Tuning a helical minibinder against a PEGA domain-containing protein

The surface that the binder covered was a stretch of helices and loops, with a strand at one edge, on a PEGA domain-containing protein from Desulfovibrionaceae. It mixed aromatic and aliphatic side chains with charged ones. The binder, a 68-residue miniprotein, met it with two helices joined by a short loop. Nothing here rests on a binding measurement: every structure and every outcome was computed.

Target sequence: MKPIFCIMAMTAFFLTGCQAARQTIPVSTNPSGAMVYADGAQICISPCSVKLERRSDHLITLLKDGYEQEDVTIVRRFKPDKALRDGIFTGVFKGGNSEEIGPQIAQEIAKEMDKQERSGEAYELRPTILTITLQPKIY

Starting binder sequence: SKELEEKTEKYLNRVSGVLGATYVIIKYYLKFGVPDEVIDEIEDLLEQTVKKISEITKEYIKAVEEIQ

Here is the predicted structure of the unmutated complex.
């Protein structure tokens, strides 16, 4: 086997580590048994979970015979990973006399926030749980 | 004096660091609009920034008094 093929295979393996972050949102309805659509795609029957990419807004549609259609917007919010925010926040604002507080800290924070924004880790989808009471159609 | 100059430079670097961190964090929060919960987070961050700068300033004043 030629070494060129091994190098190409290892390079492709390293590149697979940049997948977009996703969030699982549990969906339940009262009554249960609603068809759950995410962005127009049929996903599951409630109670179930939908897994959504965190870098964009999404539309959830709930359908059940005899009930009014429900449309719910899932919105992304800028919410950096809790560990980054708590660690940097604590080190800068609640830490003692750290010699590491200096002009460079802003650049380090910006670099990490850019990284998390590109991965989607900087985003949280809201609401984090859907619990919907369906409304009966009036005849 | 050289000692005073060093403590003053350290003080200015620490204050600059705190303000820079606050600026970057606020900039990233504002990218997505300003709903009420983002306002609350920004207000908390600014309060903590003022408290930290006050701590750093008190340490600086004490250090200067010990030189004199």
């Amino acid at each position: 086997m030629k070494p060129i093929f091994c190098i190409m295979a290892m390079t492709a393996f390293f590149l697979t580590g940049c997948q977009a972050a996703r969030q699982t949102i549990p969906v339940s309805t009262n009554p249960s048994g609603a068809m759950v659509y995410a962005d127009g795609a049929q996903i599951c029957i409630s109670p179930c979970s939908v897994k959504l990419e965190r870098r964009s807004d999404h539309l959830i549609t709930l359908l059940k015979d005899g009930y009014e259609q429900e449309d719910v917007t899932i919105v992304r919010r800028f919410k950096p990973d809790k560990a980054l925010r708590d660690g940097i926040f604590t080190g800068v604002f609640k830490g003692g006399n750290s010699e590491e507080i200096g002009p460079q800290i802003a650049q380090e924070i910006a670099k990490e926030m850019d990284k998390q924004e590109r991965s989607g880790e900087a985003y949280e989808l809201r609401p984090t749980i859907l619990t919907i009471t369906l409304q009966p159609k009036i005849y | 004096s050289k000692e005073l100059e060093e403590k003053t430079e350290k003080y200015l670097n620490r204050v600059s660091g705190v303000l820079g961190a606050t600026y970057v964090i606020i900039k990233y929060y504002l990218k997505f609009g300003v709903p009420d919960e983002v306002i609350d987070e920004i207000e908390d961050l600014l309060e903590q920034t003022v408290k930290k700068i006050s701590e750093i300033t008190k340490e600086y004043i004490k250090a200067v008094e010990e030189i004199q």

At the start, the binder's first helix ran along the target, with V24 against the target's A106, I109 and A110, and with Y28, Y29 and F32 gathered around the target's F78. From the second helix, L45 and Q48 lay against the target's F89 and F93. Salt bridges lined the margins. A script chose the substitutions, and each step was compared with the baseline, meaning the best design up to that point. All substitutions were in the binder, and every residue numbered above 68 belongs to the target.

With A21P + I25M + T49E, predicted binding worsened sharply. In the first helix, A21 had grazed the target's V92, I105, A106 and I109, and I25 had rested on M113. In the second, T49 had just reached F93. The variant could not be placed on the target with confidence, so there were no new contacts to read. Proline disrupts the backbone hydrogen bonding of a helix, and glutamate would have brought charge near an aromatic ring. Either could have done harm, but the three changes could not be separated.

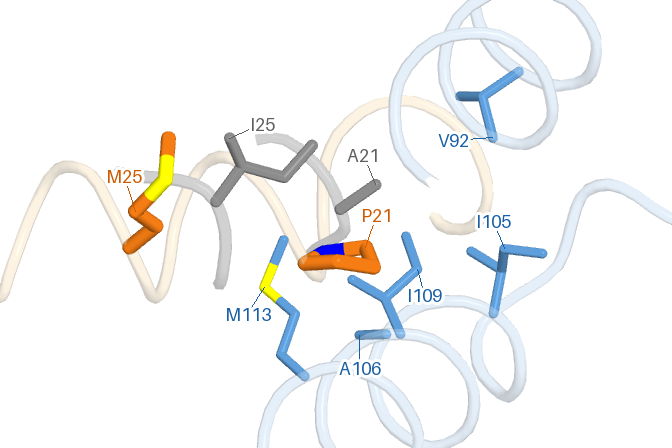
A21P and I25M laid onto the earlier pose near the target's V92, I105, A106, I109 and M113, with old side chains in gray, new ones in orange and target residues in blue. Dashes in these pictures mark polar contacts in a single prediction; some don't hold up in repeat predictions, and the text doesn't count them.

K7V + R14E + V24N weakened predicted binding by a wide margin. K7 had made no lasting contact, R14 had leaned on the target's I101, and V24 had covered A106, I109 and A110. No reliable pose emerged. Asparagine is a plausible suspect, because its amide would find few hydrogen-bond partners on such a nonpolar patch, although the charge reversal at position 14 may also have mattered.

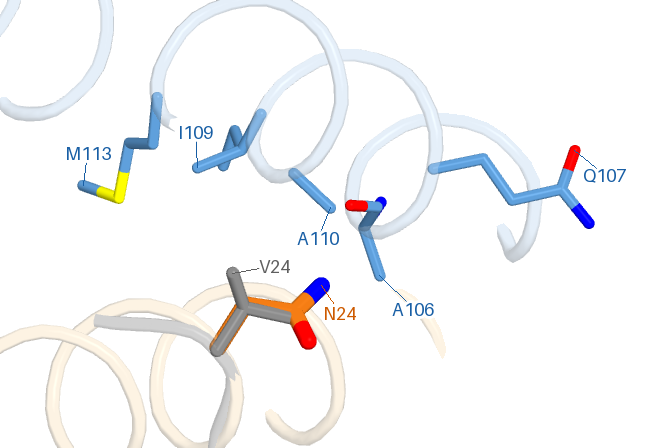
V24N laid onto the earlier pose, beside the target's A106, Q107, I109, A110 and M113.

Per the model, R14Q probably did not alter affinity for the target. Glutamine kept the contact that arginine had made with the target's I101 and added a hydrogen bond to the backbone of S98. Elsewhere, small gains and losses appeared to cancel. The positive charge at this position therefore seemed dispensable, and the starting design remained the baseline.

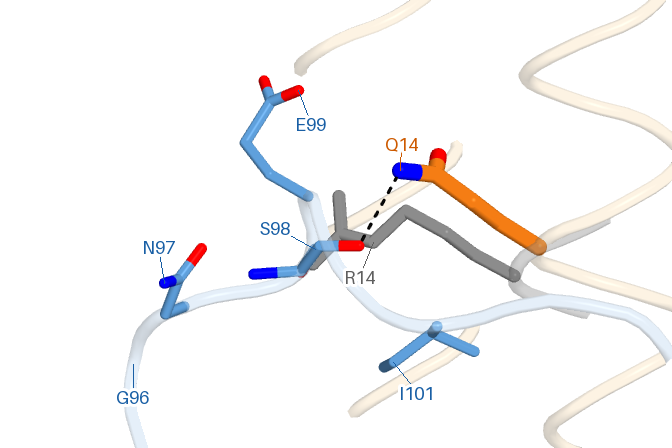
R14Q beside the target's loop, with G96, N97, S98, E99 and I101 drawn.

For Y29F + F32R + L45I, predicted affinity fell far below the baseline. Y29 had lain against the target's F78 and hydrogen-bonded to R85, F32 had touched F78 and Y123, and L45 had met F89 and F93. The variant's position was left uncertain. This step removed a hydroxyl, traded a ring for a charge and put a beta-branched residue into a helix. All three sites faced aromatic side chains on the target, and none could be blamed alone.

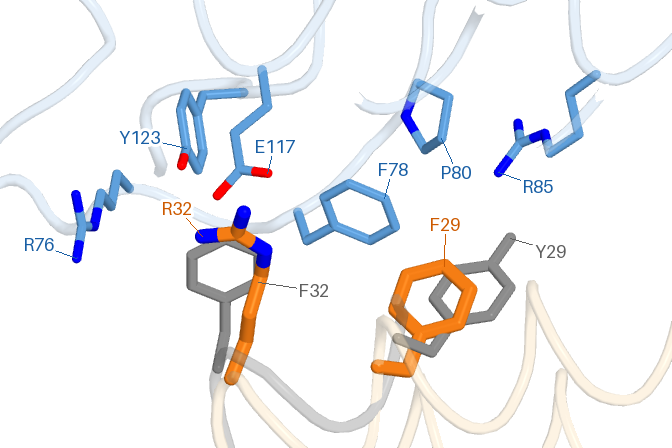
F32R and Y29F laid onto the earlier pose, among the target's R76, F78, P80, R85, E117 and Y123.

Binding with G17I was predicted to worsen greatly. G17, in the first helix, had lain close to the target's I101, G102, P103 and I105 while touching them only lightly. With isoleucine there, the model found no convincing pose. The likely reason is space: glycine lets a helix approach its partner closely, and a branched side chain would hold the two apart. Light contact does not always mean there is room to spare.

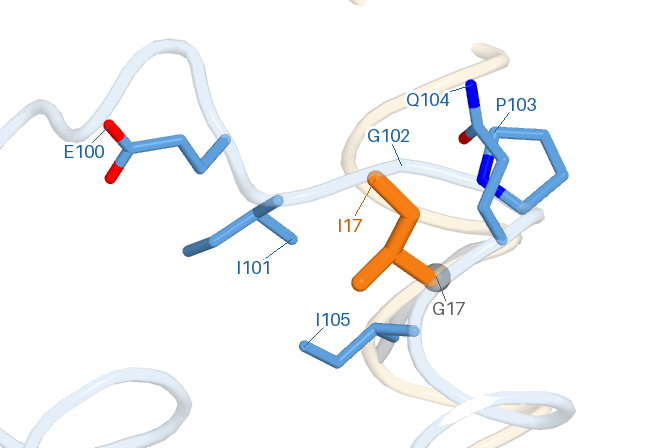
G17I laid onto the earlier pose, next to the target's residues from E100 through I105.

Y28W + P35E + E59R weakened binding in the prediction, clearly though less severely. Y28 had contacted the target's F78 and M113 and hydrogen-bonded to D114, while P35 and E59, in the second helix, had only brushed R77 and N97. The resulting pose was too uncertain to interpret. Tryptophan may have been too bulky, or losing proline may have disturbed the start of the second helix, but the step did not single out a cause.

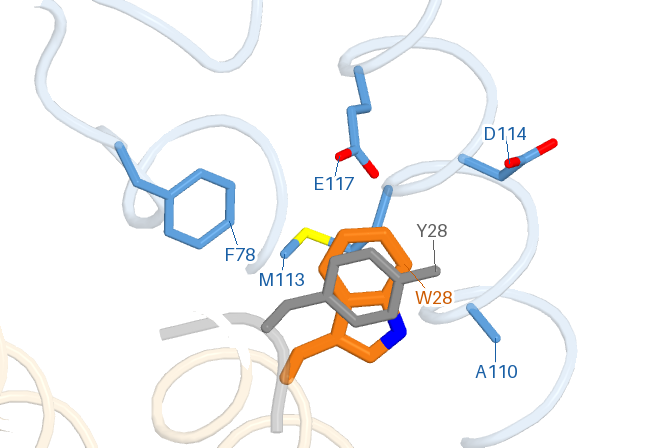
Y28W with the target's F78, A110, M113, D114 and E117.

According to the model, S16Q probably left affinity where it was. Serine had scarcely reached the target's P103, and the longer glutamine settled against it, while the binder's K52 lost its hydrogen bond to the backbone of G96. Unlike its neighbor G17, position 16 evidently had room for a larger residue. The substitution was not carried forward.

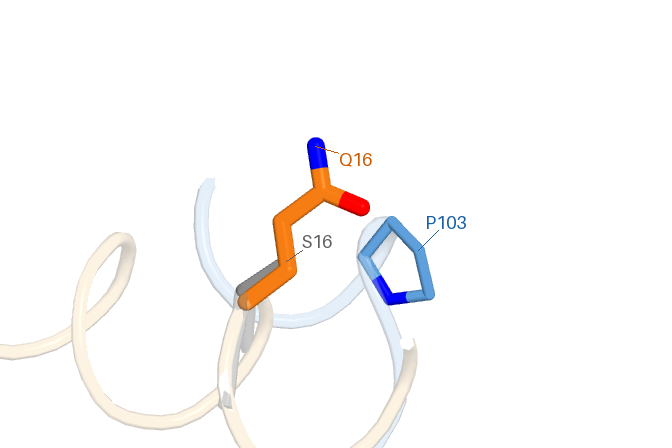
S16Q beside the target's P103.

Y29I left predicted affinity greatly diminished relative to the baseline. It removed both the ring that had rested on the target's F78 and the hydroxyl that had bonded to R85, and no dependable pose remained. Isoleucine is hydrophobic, but it is shorter than tyrosine and has no flat face. Hydrophobicity alone was apparently not enough at this position.

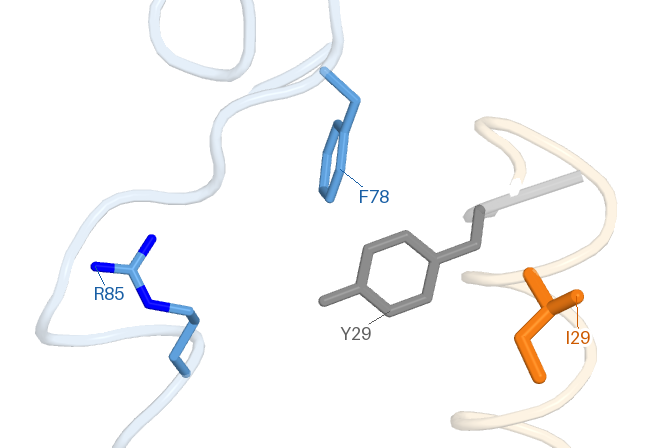
Y29I with the target's F78 and R85.

With A21S, modelled binding worsened severely. Alanine had sat lightly among the target's V92, I105, A106 and I109, and the serine variant could not be positioned reliably. Serine adds only a hydroxyl, but burying one among hydrocarbon side chains costs it its bonds to water, and serine also favors a helix less than alanine does. This suggested that the substitution at position 21 could by itself have accounted for the first step's result.

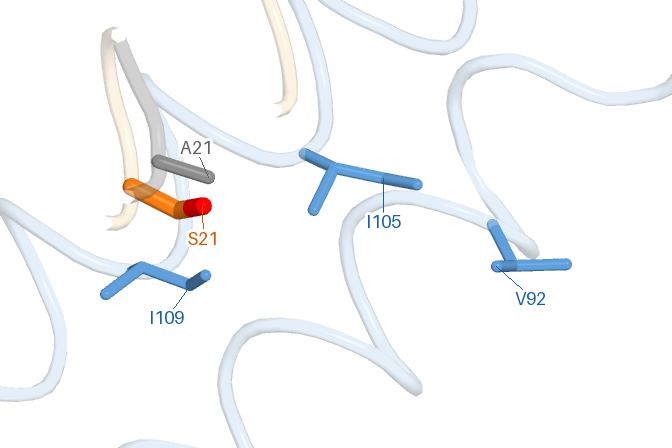
A21S with the target's V92, I105 and I109.

V34N improved predicted binding. Valine, in the loop between the binder's helices, had made no sustained contact. Asparagine hydrogen-bonded to the backbone of the target's R76 and F78 and lay against R77. An exposed strand edge offers unpaired backbone groups, and an amide that can both donate and accept hydrogen bonds suits them well, which probably explains the gain. The whole pose also shifted: A21 met I88, and Y28 exchanged its hydrogen bond to D114 for one to the backbone of A110, while V18 left F93 and I25 left M113. This variant became the baseline.

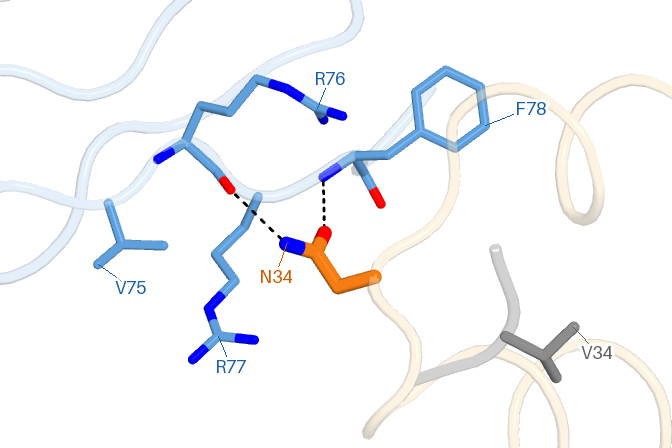
V34N, with the old binder laid onto the new pose, beside the target's V75, R76, R77 and F78.

Per the model, Y28M probably made no difference to affinity. Methionine kept tyrosine's contacts with the target's F78 and M113 and reached E117, but gave up D114 and the hydrogen bond to A110. Nearby, I25 picked up contacts with R85 and M113. A flexible nonpolar side chain seemed to serve as well as the ring, and the baseline kept its tyrosine.

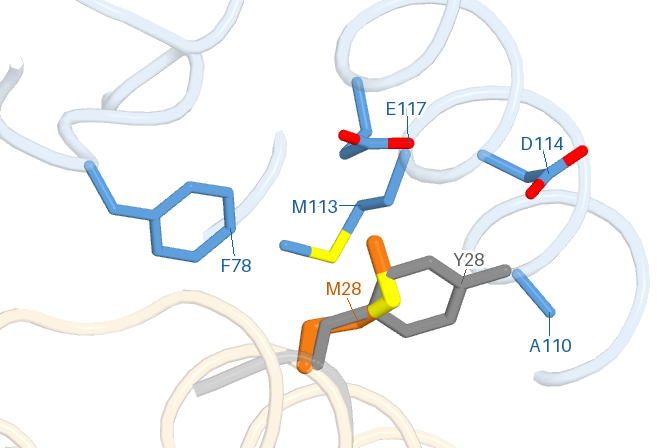
Y28M with the target's F78, A110, M113, D114 and E117.

For Y29W, predicted affinity rose above the baseline. Tryptophan lay against the target's F78 and P80, as tyrosine had, but made no hydrogen bond to R85. The binder's E41 also lost its salt bridge with K79, and I25 moved from I109 to R85. The contacts alone did not explain the gain, though the broader ring may have covered F78 and P80 more fully. Read alongside Y29I, this suggested that a large aromatic face mattered more than the hydroxyl. W29 joined N34 in the baseline.

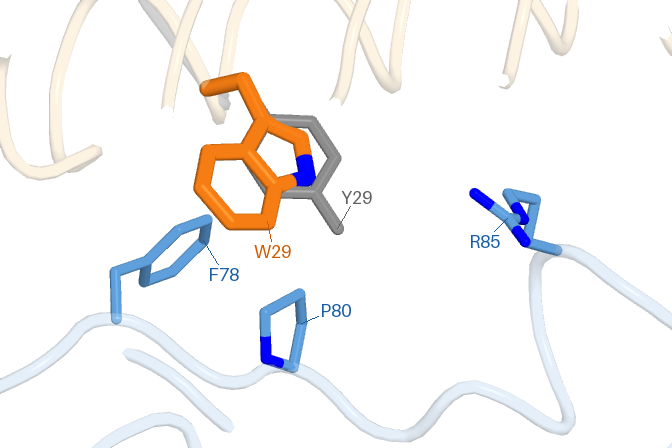
Y29W with the target's F78, P80 and R85.

Binding with W29Y + F32Y + K52Y was predicted to worsen. Y29 still touched the target's F78 and P80, and Y32 kept phenylalanine's contacts with F78 and E117, along with its backbone hydrogen bond to R76. At position 52, lysine had lain against F89 and bonded to its backbone, whereas tyrosine rested on F93. Undoing the previous substitution plausibly contributed to the loss, but the shares of the other two were unknown.

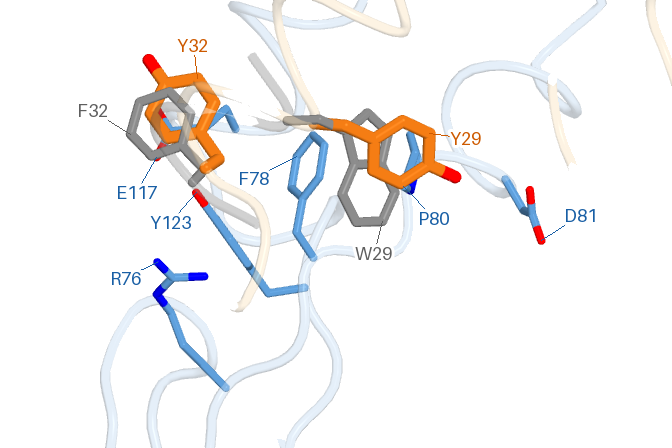
F32Y and W29Y among the target's R76, F78, P80, D81, E117 and Y123.

R14Q + I25L + Q48K strengthened binding in the model. Q14 traded arginine's contact with the target's E100 for a hydrogen bond to the backbone of S98. I25 had leaned on R85, while L25 lightly met the nonpolar L84, F89 and I109. K48 lay against F89 as glutamine had. Y28 regained its hydrogen bond to D114, although D44 and L45 lost contact with R85. Leucine suits a helix better than isoleucine, which may have helped, and R14Q alone had been neutral in an earlier background. Still, the gain could be credited only to the set, and all three entered the baseline.

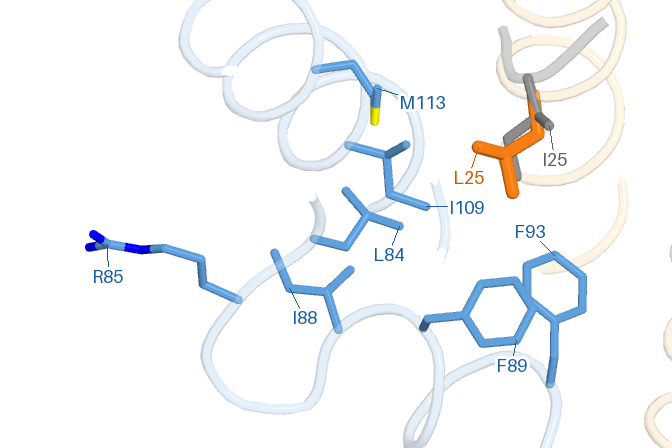
I25L among the target's L84, R85, I88, F89, F93, I109 and M113.

The model indicated that Y28A probably did not change affinity. Tyrosine had contacted the target's F78, A110, M113 and D114, with hydrogen bonds to D114 and the backbone of A110. Alanine kept only F78 and M113, while the binder's F32 gained Y123. Together with Y28M, this implied that those hydrogen bonds added little overall: a residue with many contacts need not be an essential one. The baseline was unchanged.

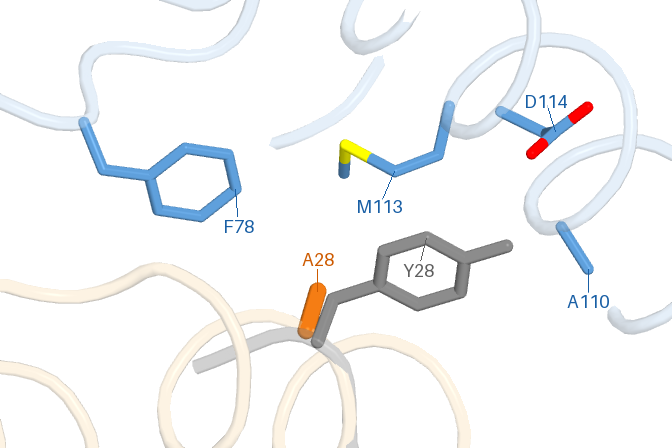
Y28A with the target's F78, A110, M113 and D114.

V50I retained the predicted affinity of the baseline. Neither valine nor isoleucine at this site in the second helix made lasting contact with the target, and the only gain was again F32 touching Y123. A conservative change away from the interface would be expected to do little, and it was not kept.

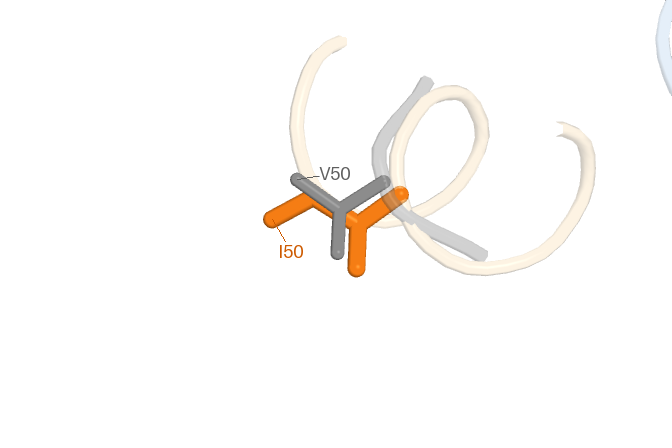
V50I, with no target residue close enough to be drawn.

The best design overall carried R14Q + I25L + Y29W + V34N + Q48K. It was predicted to bind far better than the starting design, and its interface was modelled with confidence.

Final binder sequence: SKELEEKTEKYLNQVSGVLGATYVLIKYWLKFGNPDEVIDEIEDLLEKTVKKISEITKEYIKAVEEIQ

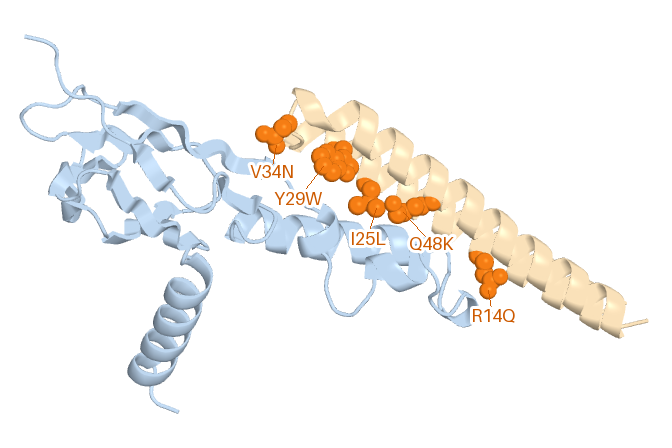
The whole final complex, with the target in pale blue, the binder in pale orange and the side chains that differ from the start as orange spheres.

For this target, the predictions favored a binder anchored around the target's F78. That meant a large aromatic residue at binder position 29, with tryptophan the best of those tried, and asparagine at 34 to pair with the backbone of R76 and F78. Along the first helix, they favored keeping glycine at 17 and alanine at 21, where the fit appeared tight. The nonpolar V24, facing the target's A106 and A110, and F32, facing F78, also looked worth keeping, though neither was changed alone. Q14, L25 and K48 were favored as a group. The binder's K10, D36 and E37 formed salt bridges at the margins, with the target's E99, R77 and K79, but their value went untested. Positions 16, 28 and 50 tolerated the single substitutions tried without any gain. What the predictions argued against most clearly was bulk at 17, a polar group at 21 and a branched aliphatic residue in place of the ring at 29.